The target is a bacterial transcriptional regulator of the TetR family.

Target sequence: MMIRQMDQEHAKARRKPRSDSVRNRERLLEAATAVFRLGGAHTSLEAVAREAGVGIGTLYRHFPTREALFDAVYRHEVDLLADLARELSTDADPVAALKAWLQANVRLVATKKGMIEGLQLAVVGSSELKAYSYERMVEAIGLLLDRAASAGTIRDDVSPDELLRTLLGIFYSHGPADWQPTALRMVDVFVDGLRKR

Starting nanobody, numbered sequentially along its chain: QVQLVESGGGLVQPGGSLRLSCAASGFTFRFRDMTWVRQAPGKGPEWIATISYDGSTEYDDSTKGRFTISRDNAKNTLYLQMTSLKPEDTALYYCAKVVPGSNLEELLRSPYRGPGTQVTVSS

The two are predicted to dock like this:
């Protein structure tokens, strides 16, 4: 049987994805983010499938392992933060944009914590995932930090890597309960410390 | 898509000099610490030097004093100036973005390095 014209360019066995399969994967990632960010007693694969409006078997076809789901959701969240940085890079106030972006990381941290608990993960993130995240986060921080420094509103002697390390310290050094308000407050204090005097 | 492309390799006699270049695109070069790594046939990867975003440098002892890492952020280019070359410097030379927590084997498997440029030191 002759293969259709598009198949001959060989992308190669890269047949046009079925629209319901593409929609299902996107729905699953959005649903997983919503479910795990909230956390709590109902964070399960069944809850994710129900939130997405698909059967659990469909979830397993897209994400054969808990680690695969974790990886995909985490990459999705990192991509959303990268997109947000680009959006904020046009804000009239570069320092407020940097602060807003740093505070938005509370969502990624909440989703990660919910996934570790709800998926009962023993090993968290591959080296490939950590490198992917680092790449995106450093670029996002650099975009916003450089803009604020170029405007003369903050100091220019803090690197994107140093800022990222500080951010991780802020979000992961808190006590067991109600960590988010403290983390947001510490980000506010830290950004004030970056301002030129 | 991360893109790093090394150039400037080739055949050189012992005692000679060579300058490697690495063109960066697809990311903001000046934000990243950058490094050179080499691998000779039948050997594991060897770290050569790292240059941080602020221009500070570190060198492996085996190449300190002979090799100089530098960067030109305006041209998005990393350099390795090599002098007093020895046959044991024969290797494939890679430039790469520093990824904290990665070892050299992981870095060479990753998309964060270029394809490499061959340096051959032989009479």
């Amino acid at each position: 049987m002759m293969i259709r014209q598009m198949d001959q360019e060989h992308a190669k066995a890269r047949r046009k994805p079925r629209s319901d399969s593409v929609r299902n994967r996107e729905r699953l990632l959005e649903a997983a983010t919503a479910v795990f960010r909230l956390g709590g007693a109902h964070t399960s694969l069944e809850a994710v499938a129900r939130e997405a409006g698909v059967g659990i078997g469909t979830l397993y076809r897209h994400f054969p392992t808990r680690e695969a789901l974790f990886d995909a959701v985490y990459r999705h969240e990192v991509d959303l933060l990268a997109d947000l940085a680009r959006e904020l890079s046009t804000d009239a106030d570069p320092v407020a944009a940097l602060k807003a972006w740093l505070q938005a990381n509370v969502r990624l941290v909440a989703t990660k914590k919910g996934m570790i608990e709800g998926l009962q993960l023993a090993v968290v993130g591959s080296s490939e995932l950590k490198a992917y995240s680092y790449e995106r986060m450093v670029e996002a921080i650099g975009l916003l930090l450089d803009r604020a420094a170029s405007a003369g509103t903050i100091r220019d002697d803090v690197s994107p890597d140093e800022l990222l390390r500080t951010l991780l310290g802020i979000f992961y050094s808190h006590g067991p309960a109600d960590w988010q308000p403290t983390a947001l407050r510490m980000v506010d204090v830290f950004v004030d410390g970056l301002r030129k005097r | 898509q991360v893109q790093l492309v090394e150039s400037g390799g080739g055949l050189v006699q012992p005692g000679g000099s060579l300058r490697l270049s690495c063109a960066a695109s697809g990311f903001t070069f000046r934000f990243r610490d950058m490094t050179w790594v080499r691998q000779a046939p039948g050997k594991g990867p060897e770290w050569i030097a790292t240059i941080s975003y602020d221009g500070s440098t570190e060198y492996d002892d085996s190449t300190k004093g002979r090799f100089t890492i530098s960067r030109d952020n305006a041209k998005n280019t990393l350099y390795l100036q090599m002098t007093s070359l020895k046959p044991e410097d024969t290797a494939l030379y890679y430039c790469a973005k520093v990824v904290p927590g990665s070892n050299l084997e992981e870095l060479l498997r990753s998309p964060y390095r270029g394809p490499g440029t061959q340096v051959t030191v032989s009479s």

Every structure and outcome described here is a computed prediction, not an experimental measurement.

## Step 1: position 30

The binder's R30, in CDR1, forms a salt bridge with target D146. Would R to F at position 30 be worth keeping?

Prediction: No, binding declines. The variant has no reliable pose on the target, probably because an uncharged ring cannot replace the charge pairing with D146. The starting design remains the reference.

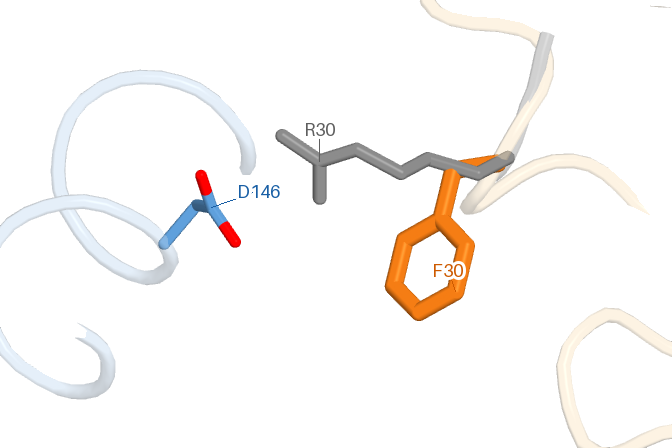
R to F at position 30 is overlaid on the reference pose, with the old side chain gray, the new one orange and target D146 blue. The close-ups each come from a single predicted structure, whose polar contacts are dashed; the text goes by what most predictions agree on, which may be fewer bonds.

## Step 2: positions 53 and 112

The binder's Y53, in CDR2, rests against target S159, while its Y112, in CDR3, lies against target A131 and E135. Do Y to R at position 53 and Y to N at position 112 together hurt or help binding?

Prediction: They hurt. The binder cannot be placed with confidence. Lost aromatic packing is a plausible cause, but neither substitution can be blamed individually.

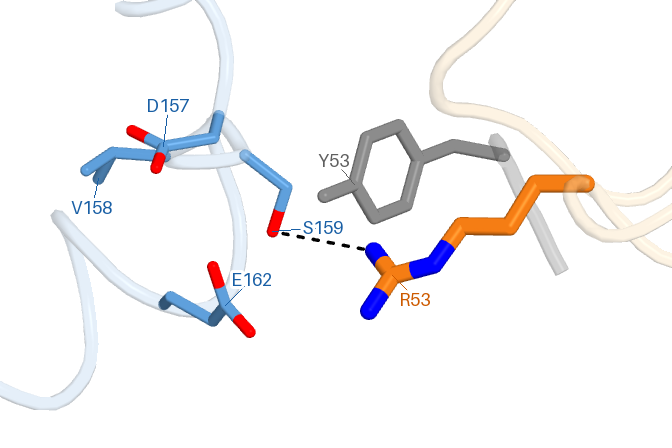
Y to R at position 53 is shown with target D157, V158, S159 and E162.

## Step 3: position 100

In the binder's CDR3, P100 sits against target Y134. Does P to S at position 100 hurt binding?

Prediction: Yes, it hurts. No dependable pose emerges. Proline restricts the backbone and offers a compact nonpolar surface to the tyrosine ring, and flexible, polar serine probably does neither job well.

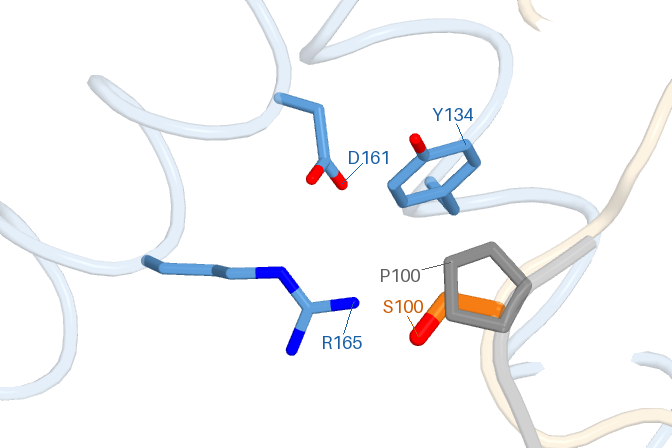
P to S at position 100 is overlaid on the reference pose beside target Y134, D161 and R165.

## Step 4: position 100

The reference retains P100 and its contact with target Y134. Is Y in place of P at position 100 a help, a hindrance or neither?

Prediction: A hindrance. The binder's placement is uncertain. Aromatic rings can stack, but tyrosine may be too bulky here, and it also gives up proline's backbone constraint.

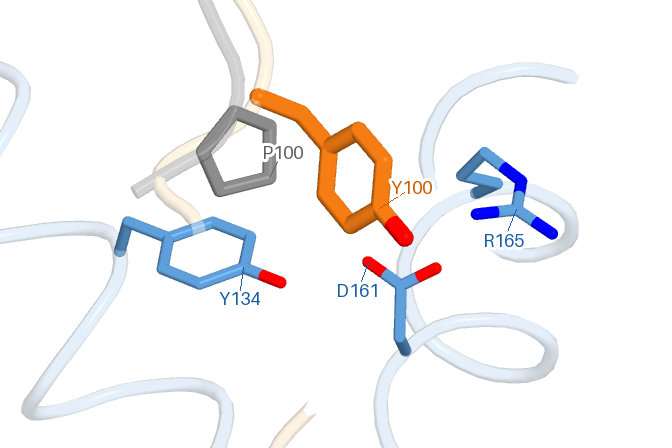
P to Y at position 100 is shown with target Y134, D161 and R165.

## Step 5: position 100

P to F at position 100 replaces the same binder proline, next to target Y134, with an aromatic ring lacking a hydroxyl. What is the expected outcome?

Prediction: Binding is likely impaired relative to the reference. Again there is no trustworthy pose. With serine, tyrosine and phenylalanine all falling short, proline's particular shape and rigidity seem to matter.

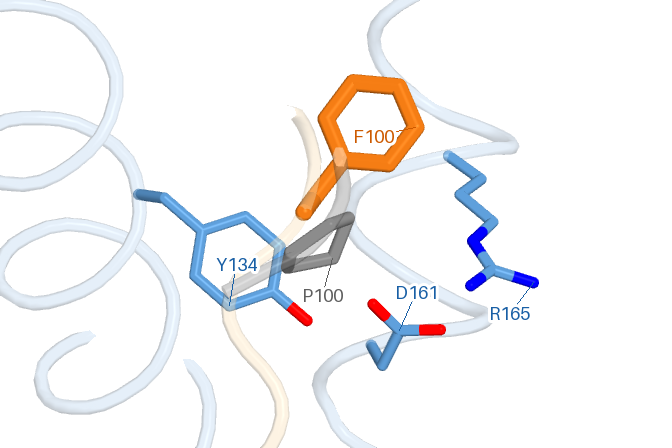
P to F at position 100 is shown with target Y134, D161 and R165.

## Step 6: position 31

The binder's F31, in CDR1, nestles among target E139, G142, L143, D146 and P160. Does F to H at position 31 impair binding?

Prediction: Yes, binding is impaired. The variant settles into no clear pose. Target G142 leaves room on the helix surface for a hydrophobic ring, and the smaller, more polar histidine probably suits that space less well.

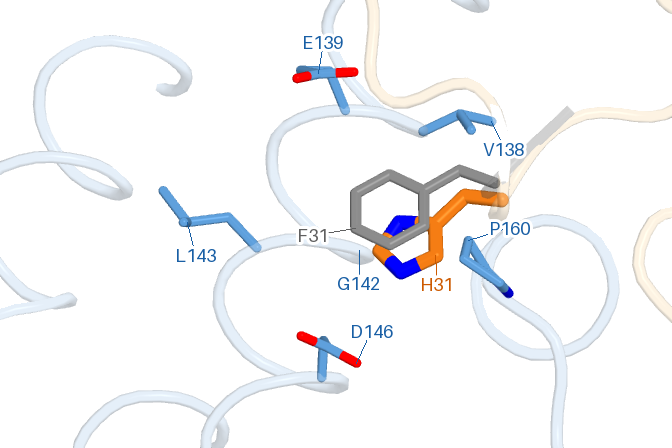
F to H at position 31 is overlaid on the reference pose among target V138, E139, G142, L143, D146 and P160.

## Step 7: position 102

The binder's S102, in CDR3, makes no consistent contact with the target. Would S to L at position 102 be worth adopting?

Prediction: Yes, binding improves greatly. L102 lies against target S127 and A131, and the binder's R32 gains contact with target V138. Leucine probably reaches helix surface that serine cannot, burying nonpolar area against two small residues. This variant becomes the reference.

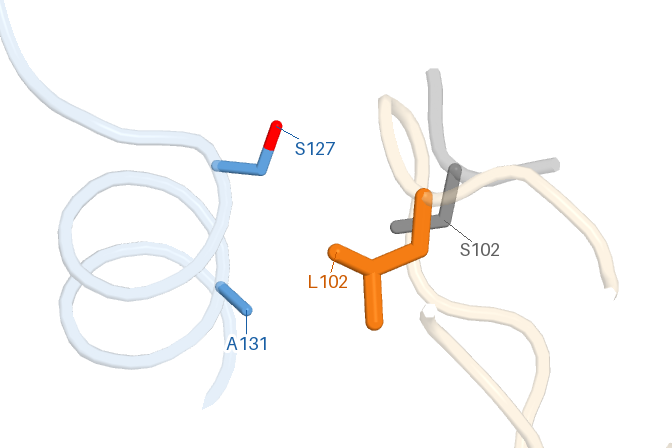
S to L at position 102 is shown with target S127 and A131.

## Step 8: position 32

The binder's R32, in CDR1, lies along target Y134 and V138 and forms a salt bridge with E135. Does R to Y at position 32 help or hurt?

Prediction: It hurts binding badly. No reliable pose remains. Tyrosine offers packing surface but no positive charge, so losing the pairing with E135 is a likely cause.

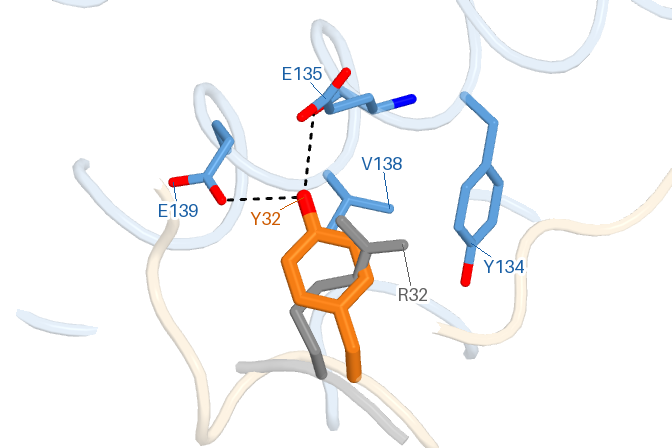
R to Y at position 32 is shown with target Y134, E135, V138 and E139.

## Step 9: position 100

With L102 in place, the binder's P100 still meets target Y134. Does P to S at position 100 hurt binding in this setting?

Prediction: Yes, severely. The complex is again poorly defined, which suggests that the added leucine contact cannot make up for the proline's packing or its shaping of the loop.

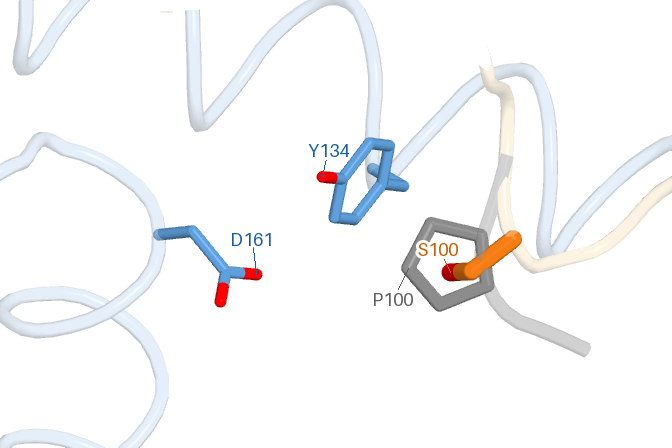
P to S at position 100 is shown with target Y134 and D161.

## Step 10: position 28

The binder's T28, in CDR1, hydrogen bonds to target E139 through both backbone and side chain. How should T to K at position 28 compare with the reference?

Prediction: Binding is likely much weaker. K28 loses those hydrogen bonds and only grazes target L143 and D146. The binder's F31 also loses contact with target L143, and its R32 with target Y134. Despite the acidic surroundings, the long, charged lysine forms no salt bridge and may unsettle the loop.

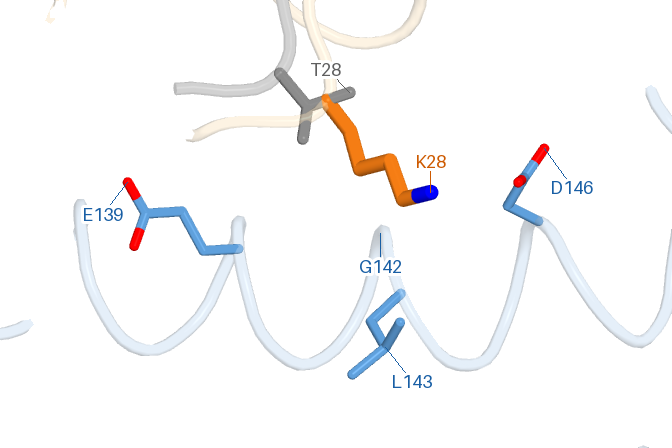
T to K at position 28 is shown with target E139, G142, L143 and D146.

## Step 11: position 53

In the reference, the binder's Y53 touches target S159 and P160. What is your verdict on Y to W at position 53: a help, a hindrance or neither?

Prediction: A help. W53 lies along the target loop at D157, V158 and S159. Elsewhere, the binder's F31 trades target L143 for L145, and its R32 loses contact with target Y134. The broader ring probably covers the loop more fully. W53 joins L102 in the reference.

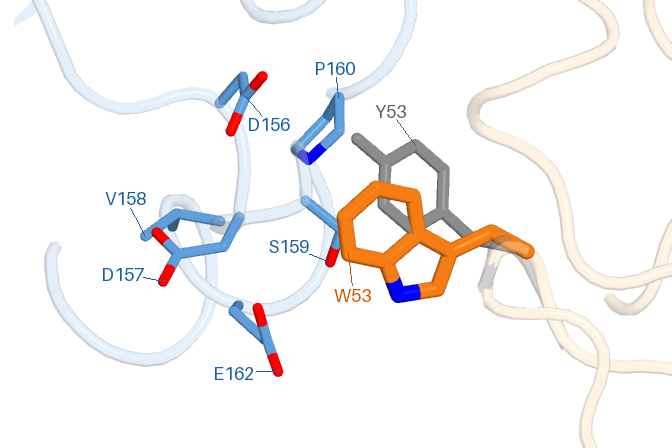
Y to W at position 53 is shown with target D156, D157, V158, S159, P160 and E162.

## Step 12: positions 28 and 101

The binder's T28 still hydrogen bonds to target E139, while its G101, in CDR3, only brushes target S127. Do T to I at position 28 and G to Q at position 101 together impair binding?

Prediction: No, they improve it. I28 gives up the hydrogen bonds and rests on target G142, while Q101 reaches target K130 and Y134. The binder's Y112 loses contact with target A131. The new packing apparently outweighs the losses, though neither substitution can be credited alone. Both enter the reference.

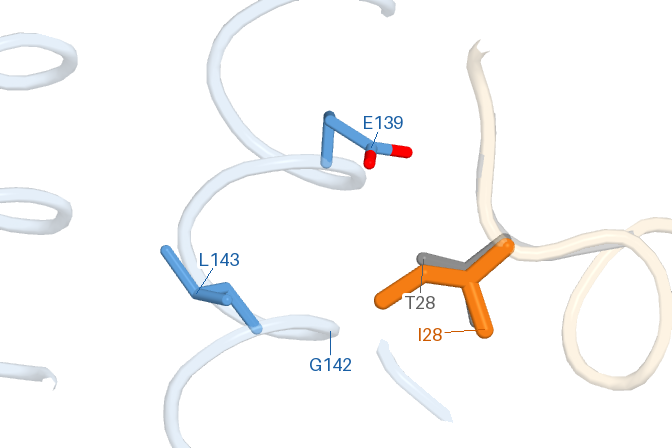
T to I at position 28 is shown with target E139, G142 and L143.

## Step 13: position 32

The binder's R32 now meets the target only through its salt bridge with E135. Would R to E at position 32 be worth keeping?

Prediction: No, binding declines sharply. E32 scarcely reaches target V138, although the binder's I28 gains contact with target D146. Reversing the charge removes the salt bridge and probably adds repulsion from E135. As with tyrosine, the result points to a need for positive charge here.

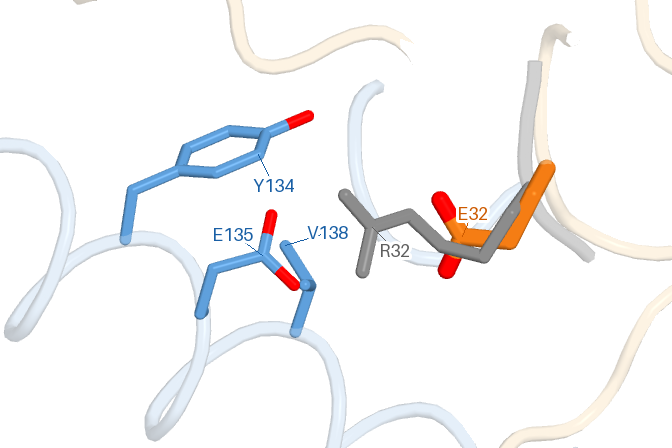
R to E at position 32 is shown with target Y134, E135 and V138.

## Step 14: position 97

The binder's K97, in CDR3, also forms a salt bridge with target E135. Does K to Y at position 97 hurt or help binding?

Prediction: It hurts greatly. Y97 still touches E135 and hydrogen bonds to it, but a neutral hydroxyl appears to be a poor replacement for a positive charge beside this glutamate.

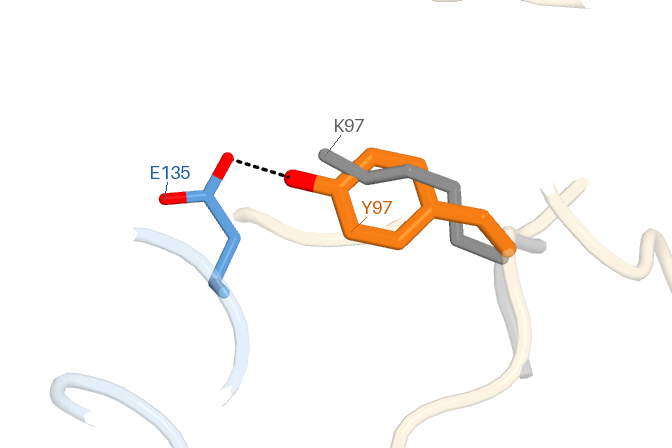
K to Y at position 97 is shown with target E135.

## Step 15: position 106

The binder's E106, in CDR3, hydrogen bonds to target S127. Does E to Q at position 106 hurt binding?

Prediction: No, binding is essentially unchanged. Q106 makes only glancing contact with target S127 and E128, suggesting that the lost hydrogen bond contributes little overall. The reference keeps E106.

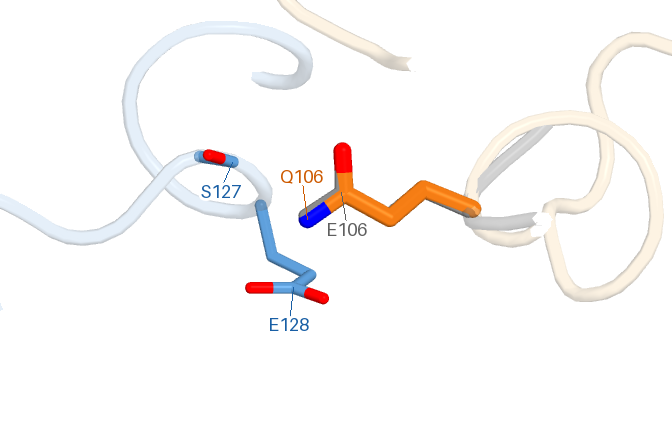
E to Q at position 106 is shown with target S127 and E128.

## What the predictions favor

The best design in the series carries T to I at position 28, Y to W at position 53, G to Q at position 101 and S to L at position 102. It is predicted to bind far better than the start, with a confidently modelled interface.

Final sequence: QVQLVESGGGLVQPGGSLRLSCAASGFIFRFRDMTWVRQAPGKGPEWIATISWDGSTEYDDSTKGRFTISRDNAKNTLYLQMTSLKPEDTALYYCAKVVPQLNLEELLRSPYRGPGTQVTVSS

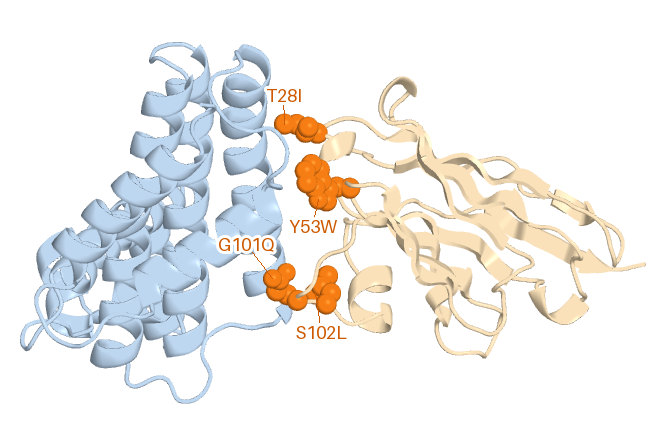
The whole final complex is shown with the target pale blue, the binder pale orange and the side chains that differ from the start as orange spheres.

The predictions favor positive charges paired with the target's acidic helix: binder R32 and K97 with target E135, and binder R30 with target D146. They also favor a hydrophobic ring at binder position 31, over target G142, and proline at position 100, against target Y134.

Around this core, added packing is preferred: leucine at binder position 102 against target S127 and A131, and tryptophan at position 53 along the target loop from D157 to S159. The binder's I28 and Q101 are supported only as a pair, while position 106 accepts glutamate or glutamine.

The predictions argue against replacing the binder's salt-bridging residues with aromatics, reversing the charge at 32, making 31 more polar or replacing P100. Nor do they favor adding positive charge merely because target acids are nearby: lysine at 28 fares poorly, as does arginine at 53 combined with asparagine at 112.